The binder covers a largely helical surface of a DUF3848 domain-containing protein from Bacillota, where acidic side chains lie among aromatic and aliphatic ones and an adjoining loop adds a tyrosine and an aspartate. It is an 89-residue minibinder that meets this surface with its first two helices. All structures and binding effects described here are computed, and none has been measured.

Target sequence: MTNDELNTALYEKMFAEQETYRAWLLSQPSEEILNHTYEYTVREDILLSMEYNDLPDAQAKALLKSPTPLADIFKDWEHKETGYMEDIWQTVADRAKSEVQKQKKKEDKER

Starting binder sequence: MKTLKELKKEVEKKFGYEEARKVLPYGPDLRRLIVEDKRLREEGKEKEAREFVKKELRELLEEARKEEGSNEIVAKFLEEVLEKVEEES

The predicted pose of the binder on its target:
């Protein structure tokens, strides 16, 4: 198989895995669906990343051996130290600073 | 000349990831087009690759517009990719 064929097979396997997961989620009560929204979204991001990046043959073949490569990758992501919460806090702070500046400009204009 | 993969990536950056996720149901179809576009270009058939990509994108767009409950974002996404391909032609 060519590298493109291997990566396409891996992508299609991971896509089908997500379709199964989605069907399972849709069969759950609404509150239970909410408990899994983070995982569902990250799995979609993993699929999106596969659209722009190809793995070397050996790596693609190794992932193809797993019955659930998408779930496996999510588990790795879940345990990774990323700085995600620090970035969220910085976004909150940045927006608050922007709102203060907007209020100062409004007050200056009204004077 | 930019490939379908490169043009699709540009449109995804413009839309953002939340909107790009809505296009995922078309992911397998779009991947097949990306691979075939690459194959034709590697064979020196760049004109044929452009015409192939334009034809297939128009068919996918028509399908997206006809589906009951079709997602407007999917159609808009495909329209923007097709527009970029036509501009590169």
């Amino acid at each position: 198989m060519t590298n493109d064929e291997l990566n396409t097979a891996l992508y299609e396997k991971m896509f089908a895995e997500q379709e199964t997961y989605r069907a399972w989620l849709l069969s759950q009560p609404s509150e239970e669906i909410l408990n899994h929204t983070y995982e569902y979204t990250v799995r979609e991001d993993i699929l999106l990343s596969m659209e722009y990046n190809d793995l070397p043959d050996a790596q693609a073949k190794a992932l193809l051996k797993s019955p659930t490569p998408l779930a496996d990758i999510f588990k790795d992501w879940e345990h990774k130290e990323t700085g995600y919460m620090e970035d969220i806090w910085q976004t909150v702070a940045d927006r608050a600073k922007s709102e203060v500046q907007k209020q100062k400009k409004k007050e200056d204009k009204e004077r | 000349m930019k490939t379908l993969k490169e043009l699709k990536k540009e449109v995804e950056k413009k839309f953002g990831y939340e909107e790009a996720r809505k296009v995922l149901p078309y992911g397998p179809d779009l991947r097949r087009l990306i691979v075939e576009d690459k194959r034709l270009r590697e064979e020196g058939k760049e004109k044929e690759a452009r015409e192939f990509v334009k034809k297939e994108l128009r068919e996918l767009l028509e399908e997206a517009r006809k589906e009951e409950g079709s997602n407007e974002i999917v159609a808009k996404f495909l329209e923007e990719v097709l527009e970029k391909v036509e501009e590169e032609s």

Each candidate carries one or two swaps in the binder and is compared with the template, meaning the best design so far. The starting binder is the first template.

In helix 1, binder Lys8 forms a salt bridge with target Glu51, binder Glu12 lies near that same acid, and both hydrogen-bond to target Tyr52. Is the predicted effect of p.Lys8Arg with p.Glu12Pro on affinity positive, negative, or null?

Negative. The candidate cannot be placed reliably on the target, and the template stays. Proline may disturb helix 1, but the effects of the two swaps cannot be separated.

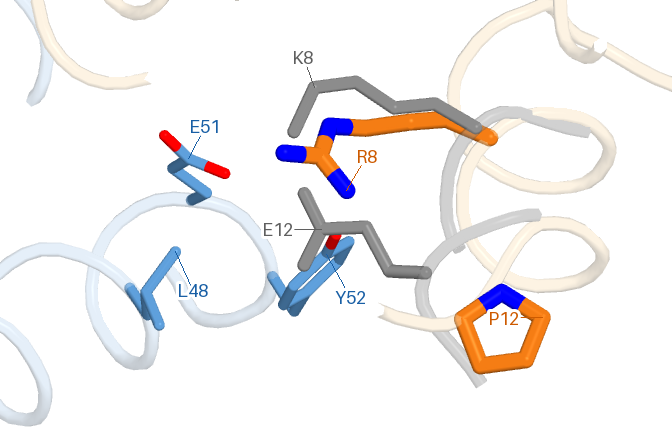
The swaps p.Lys8Arg and p.Glu12Pro are overlaid on the template's pose, with old side chains in grey, new ones in orange, and target Leu48, Glu51 and Tyr52 in blue. Here and below, any dashes link polar atoms that lie close in one sampled model; some don't hold up in repeat predictions, and the text doesn't count them.

Binder Arg32, in helix 2, only grazes target Glu12. Does p.Arg32Lys favour or disfavour predicted binding?

It does neither, so the template is unchanged. Lysine makes the same marginal contact, and exchanging one long, positive side chain for another probably matters little here.

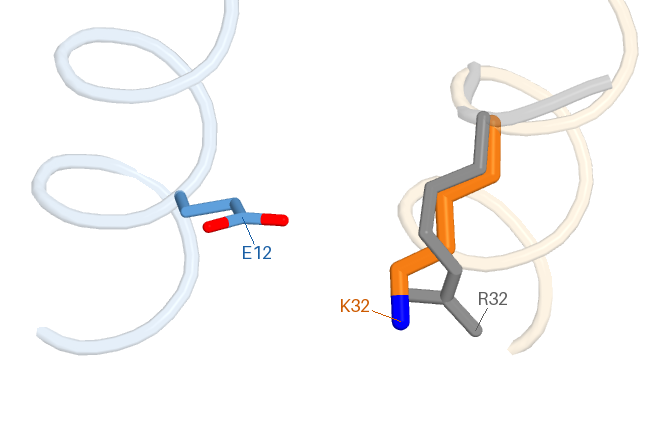
The swap p.Arg32Lys is shown beside target Glu12.

Binder Arg31, in helix 2, rests against target Asn7, Thr8 and Tyr11, hydrogen-bonds to Thr8 and the Met50 backbone, and pairs with Asp54. Binder Arg32 brushes target Glu12. If p.Arg31Glu and p.Arg32Glu are introduced, what happens to predicted binding?

It decreases sharply, and the pair is dropped. No dependable bound arrangement emerges. Two positive charges become negative beside an acidic surface, so repulsion and the loss of the Arg31 contacts are likely causes, although neither swap is isolated.

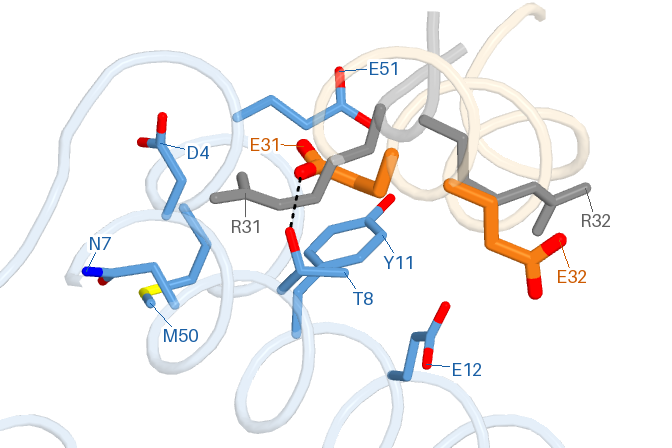
The swaps p.Arg31Glu and p.Arg32Glu appear with target residues including Asn7, Thr8, Tyr11 and Glu12.

Binder Glu12 leans on and hydrogen-bonds to target Tyr52, while binder Arg21, in helix 2, lies against target Glu44 and forms a salt bridge with Asp45. Is the modelled effect of p.Glu12Ser with p.Arg21Pro positive, negative, or null?

Strongly negative, and neither swap is kept. The pose is too uncertain for contacts to be read. Proline removes a charge that suits the target's acids and may distort helix 2, though the serine could also contribute.

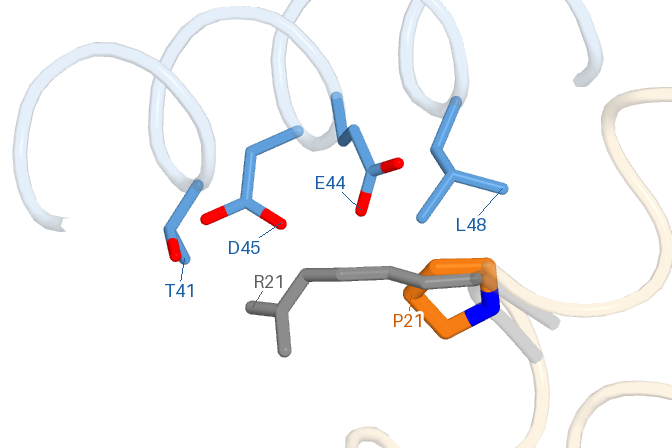
The swap p.Arg21Pro is shown with target Thr41, Glu44, Asp45 and Leu48.

Binder Lys9, in helix 1, sits against target Tyr52. Is p.Lys9Trp expected to favour or disfavour binding?

It does neither in the prediction, and the template keeps its lysine. Tryptophan touches the same tyrosine, so its larger ring seems to find nothing extra to use.

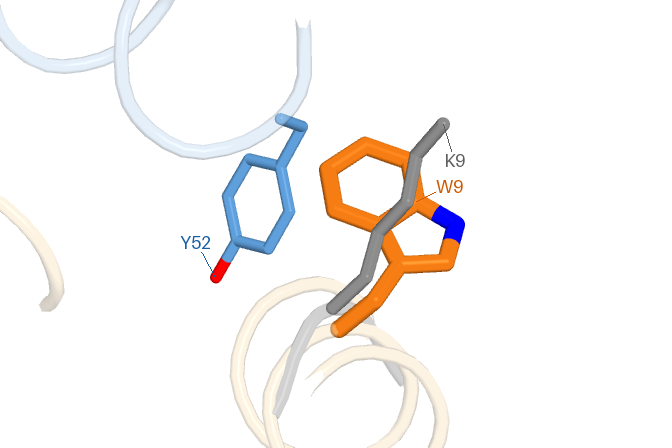
The swap p.Lys9Trp appears next to target Tyr52.

In helix 2, binder Pro28 nestles against target Tyr11 and Phe15, and binder Lys38 forms a salt bridge with target Asp4. Suppose p.Pro28Tyr and p.Lys38Tyr are made together. What happens to computed binding?

It falls steeply, and the template stands. The candidate has no trustworthy placement. One tyrosine may be too bulky for the proline's space and the other gives up a charge pair, so either or both could be responsible.

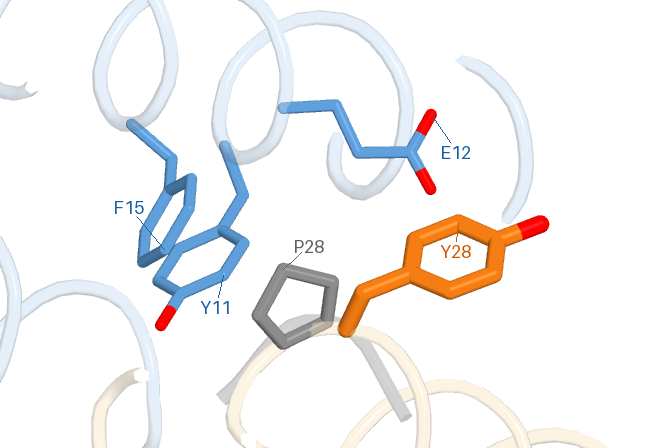
The swap p.Pro28Tyr is overlaid on the template's pose near target Tyr11, Glu12 and Phe15.

Binder Glu12 hydrogen-bonds to target Tyr52 and sits close to the like charge of target Glu51. Is the predicted effect of p.Glu12Arg on affinity positive, negative, or null?

Null, so the swap is not carried forward. Arginine still touches Tyr52 but makes no hydrogen bond to it, and binder Arg31 loses its bond to the target Met50 backbone. These losses may offset any relief from repulsion.

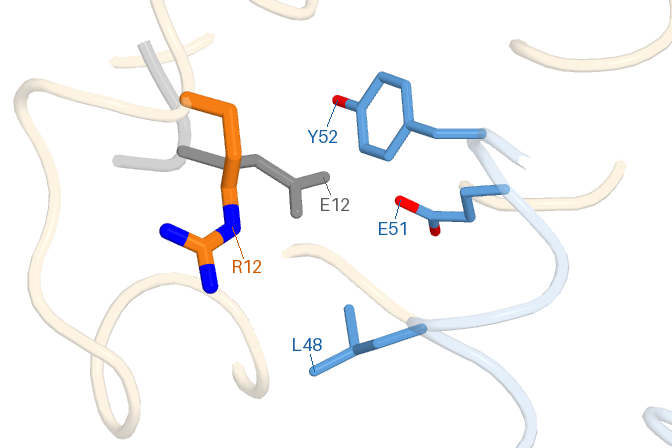
The swap p.Glu12Arg is shown with target Leu48, Glu51 and Tyr52.

Binder Asp29, in helix 2, has no lasting contact with the target. Does p.Asp29Lys favour or disfavour modelled binding?

It favours it, and this candidate becomes the template. Lysine has no lasting contact either, although binder Arg21 gains a hydrogen bond to the target Thr41 backbone. Local contacts do not explain the gain, but a more positive binder may suit this acidic surface at longer range.

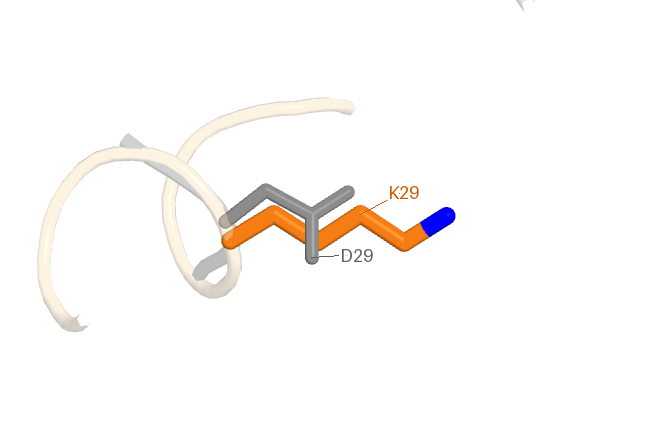
The swap p.Asp29Lys is shown with no target residue near enough to draw.

Binder Leu24, in helix 2, fits against target Glu44, Leu47 and Leu48. What happens to predicted binding with p.Leu24His?

It decreases, and leucine stays. Histidine touches target Phe15 and hydrogen-bonds to Glu44 but leaves both leucines. Binder Lys5 and Lys38 gain polar contacts while binder Tyr17 and Arg21 lose some. A polar ring probably suits this hydrophobic patch less well than leucine does.

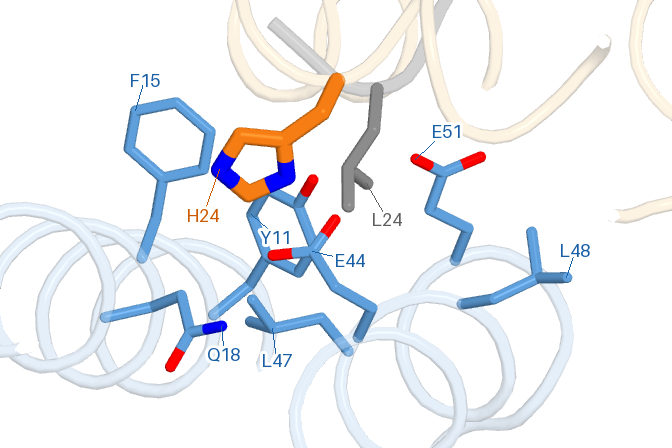
The swap p.Leu24His appears among target residues including Phe15, Glu44, Leu47 and Leu48.

Binder Pro25, in helix 2, only just reaches target Phe15. Is the computed effect of p.Pro25Phe on affinity positive, negative, or null?

Negative, so the template holds. The new ring makes no more than glancing contact with Phe15, and binder Arg21 loses its bond to the target Thr41 backbone. Proline may help set the local backbone shape, though the contacts leave the cause unclear.

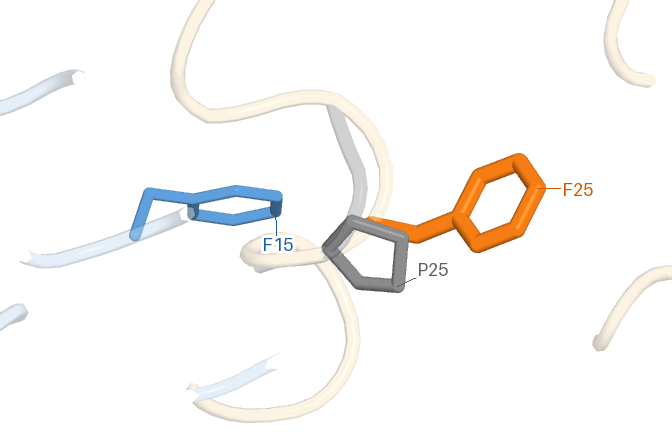
The swap p.Pro25Phe is shown beside target Phe15.

Binder Glu12 remains near target Glu51, touching and hydrogen-bonding to target Tyr52. Does p.Glu12Asp favour or disfavour predicted binding?

It favours it, and the swap joins Lys29 in the template. Aspartate keeps the same contacts, including the nearby like charge. Binder Lys9 gains a backbone hydrogen bond to target Tyr52, binder Ala20 meets target Leu48, and binder Leu24 reaches target Phe15. Since arginine here made little difference, the benefit may come from a shorter side chain letting the helices settle more snugly.

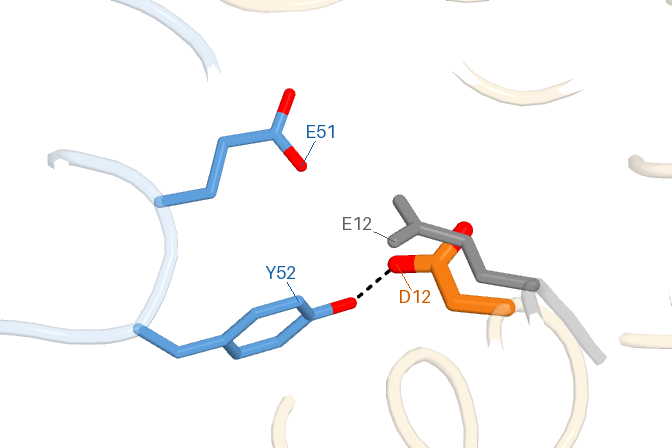
The swap p.Glu12Asp appears with target Glu51 and Tyr52.

Binder Lys9 now both touches target Tyr52 and bonds to it through the backbone, while binder Glu19, in helix 2, has no regular partner on the target. If p.Lys9Met and p.Glu19Ala are introduced, what happens to modelled binding?

It increases, and both swaps enter the template. Methionine keeps both Tyr52 contacts, alanine makes no consistent contact, and binder Lys5 loses its salt bridge to target Asp54. The contacts offer no clear explanation. Methionine may suit the aromatic ring, or removing an acid may ease repulsion, but neither swap can be credited alone.

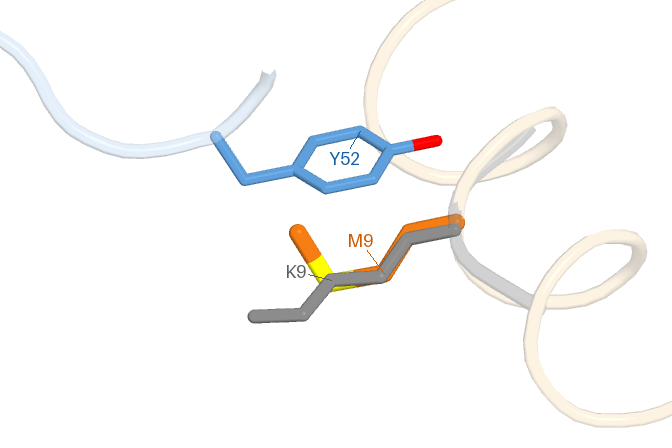
The swap p.Lys9Met is shown against target Tyr52.

Binder Leu24 now contacts target Phe15, Glu44, Leu47 and Leu48. Is the expected effect of p.Leu24Asn on affinity positive, negative, or null?

Strongly negative, and the swap is discarded. Asparagine hydrogen-bonds to the side chain and backbone of target Glu44 but loses all three hydrophobic partners. Binder Lys8 and Met9 also lose backbone bonds to target Tyr52, and binder Tyr17 loses its bond to target Asp45. The new hydrogen bonds apparently cannot replace nonpolar packing.

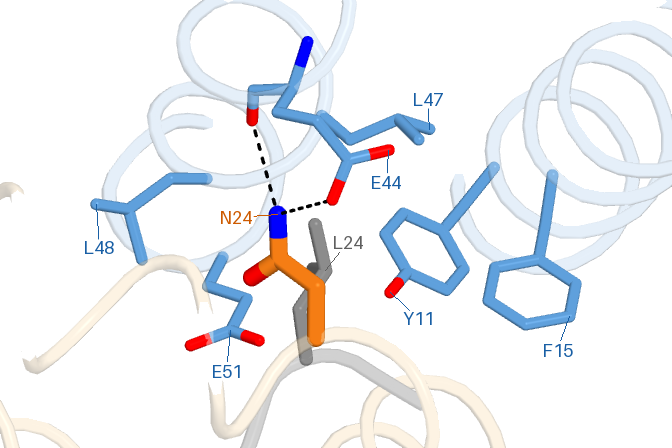
The swap p.Leu24Asn appears with target residues including Phe15, Glu44, Leu47 and Leu48.

Binder Lys38 lies against target Asp4 and pairs with its charge. Does p.Lys38Tyr alone favour or disfavour computed binding?

It disfavours it, so lysine remains. Tyrosine scarcely reaches Asp4, and binder Val35 loses contact with that residue too, suggesting that the salt bridge secures this end of the interface. The larger drop seen alongside p.Pro28Tyr hints that the proline swap added its own cost, although the templates differ.

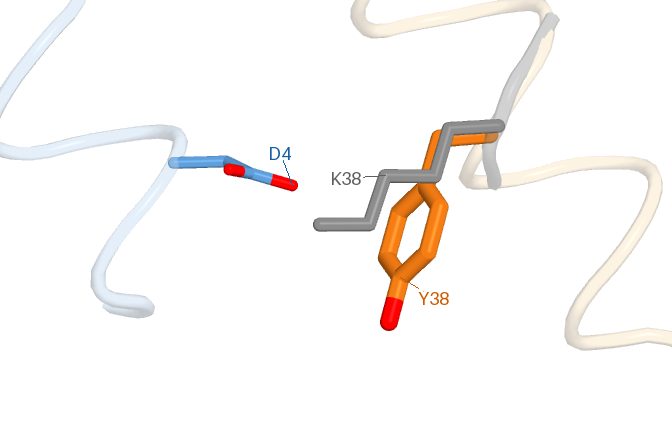
The swap p.Lys38Tyr is shown near target Asp4.

The template has acquired Asp12, Met9 and Ala19 since histidine was tried in place of Leu24, which sits against target Phe15, Glu44, Leu47 and Leu48. What happens to predicted binding with p.Leu24His in this setting?

It decreases again, and the template is retained. This time histidine keeps all four neighbours, but binder Lys8 and Met9 lose their backbone bonds to target Tyr52. A flat, polar ring can apparently touch the same residues without fitting them as well.

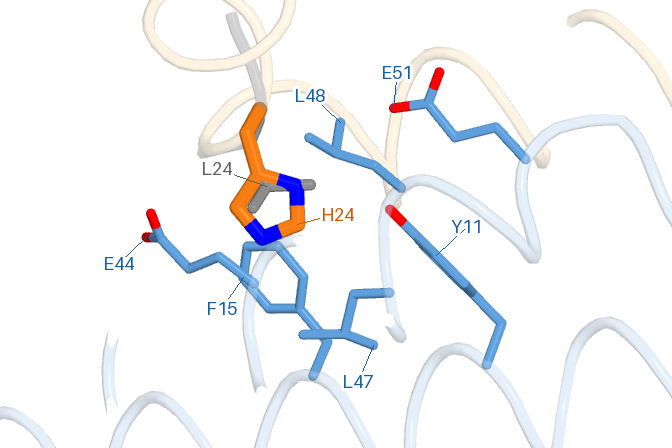
The swap p.Leu24His is shown with target residues including Tyr11, Phe15, Glu44, Leu47 and Leu48.

With binder Leu24 against those same four target residues, is the modelled effect of p.Leu24Ile on affinity positive, negative, or null?

Negative, and leucine is kept. Isoleucine contacts target Phe15, Glu44 and Leu48 but misses Leu47. It is similarly hydrophobic but branches nearer the backbone, which suggests that shape matters here as well as polarity.

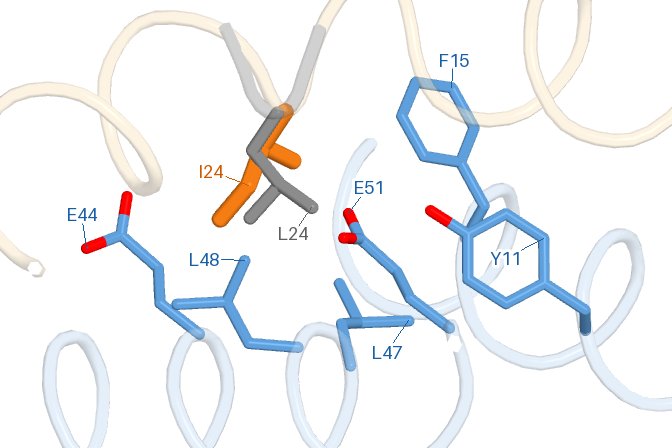
The swap p.Leu24Ile appears among target residues including Phe15, Glu44, Leu47 and Leu48.

Binder Arg21 forms salt bridges with target Glu44 and Asp45. Binder Arg31 lies along target Asn7, Thr8 and Tyr11, bonding to Thr8 and pairing with Asp54. Do p.Arg21Asn and p.Arg31Thr together favour or disfavour predicted binding?

They disfavour it heavily and are not kept. Asparagine only skims target Glu44 and Leu48, while threonine retains just the packing against target Thr8 and Tyr11. Binder Lys5 regains its bridge to target Asp54, but binder Lys8 and Met9 lose backbone bonds to target Tyr52. Lost reach and charge probably explain the drop, with each swap's share unknown.

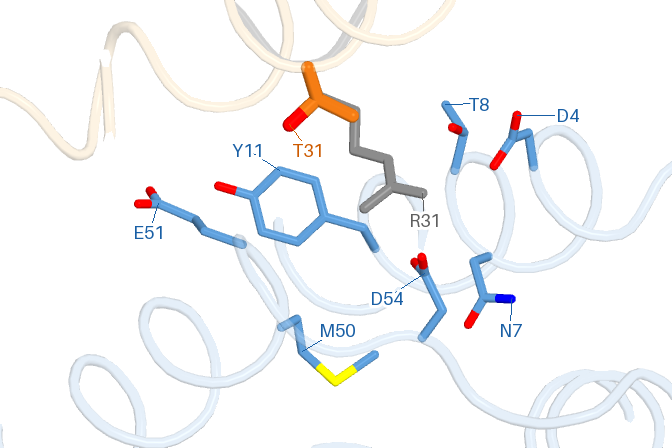
The swap p.Arg31Thr is shown with target residues including Asn7, Thr8, Tyr11 and Asp54.

Binder Lys5, in helix 1, touches target Tyr52, and binder Pro28 rests on target Tyr11 and Phe15. Suppose p.Lys5Arg and p.Pro28Gln are introduced. What happens to computed binding?

It decreases, leaving the template as it is. Arginine keeps the Tyr52 contact and adds a salt bridge to target Asp54 and a hydrogen bond to the Glu51 backbone. Glutamine touches target Glu12 and Phe15 but leaves Tyr11, and binder Leu24 loses target Phe15. Poorer packing on the aromatic rings may outweigh the new polar contacts, though neither swap is tested alone.

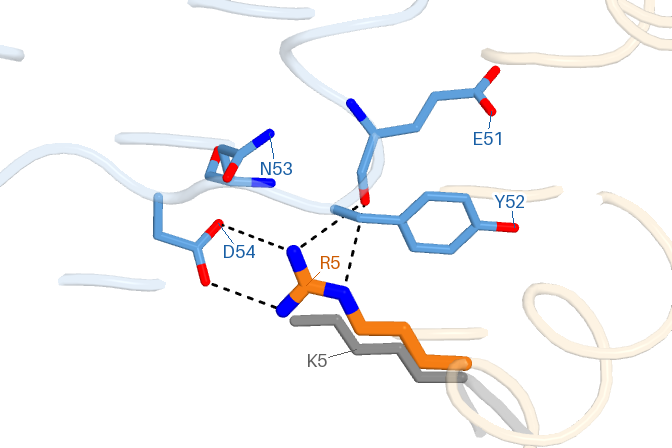
The swap p.Lys5Arg appears with target Glu51, Tyr52, Asn53 and Asp54.

The best design of the series carries p.Lys9Met, p.Glu12Asp, p.Glu19Ala and p.Asp29Lys. Its predicted binding ranks far above that of the starting binder, and its interface is modelled with confidence.

Final binder sequence: MKTLKELKMEVDKKFGYEAARKVLPYGPKLRRLIVEDKRLREEGKEKEAREFVKKELRELLEEARKEEGSNEIVAKFLEEVLEKVEEES

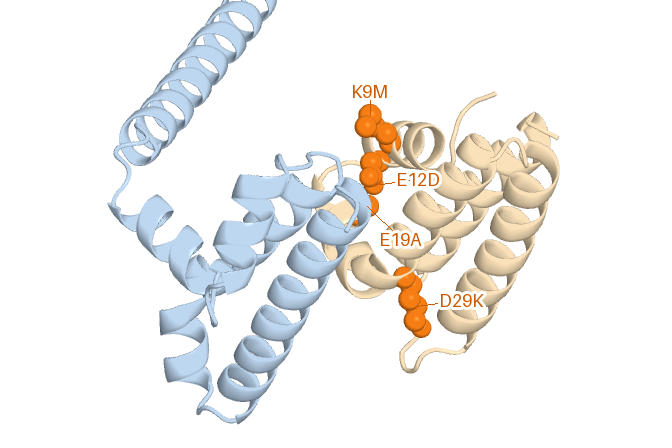
The whole final complex shows the target in pale blue and the binder in pale orange, with side chains that differ from the start as orange spheres.

The predictions favour a binder whose helix 2 combines closely fitted nonpolar residues with long, positive side chains. Binder position 24 does best with leucine against target Phe15, Leu47 and Leu48, with isoleucine and histidine ranking lower and asparagine far lower. Binder Lys38 is preferred to tyrosine opposite target Asp4. Paired swaps also support keeping compact Pro28 against target Tyr11 and Phe15, Arg21 at target Glu44 and Asp45, and Arg31 at target Thr8 and Asp54.

On helix 1, the favoured arrangement gathers binder Lys5, Lys8, Met9 and Asp12 around target Tyr52. Position 12 prefers the shorter acid, while position 9 accepts quite different side chains. Away from direct contact, fewer acids appear helpful, with Lys29 the clearest case. The predictions argue against new prolines within the contacting helices, acids or short side chains in place of Arg21 and Arg31, large aromatics in place of Pro25 or Pro28, and hydrogen bonds gained at the expense of hydrophobic fit.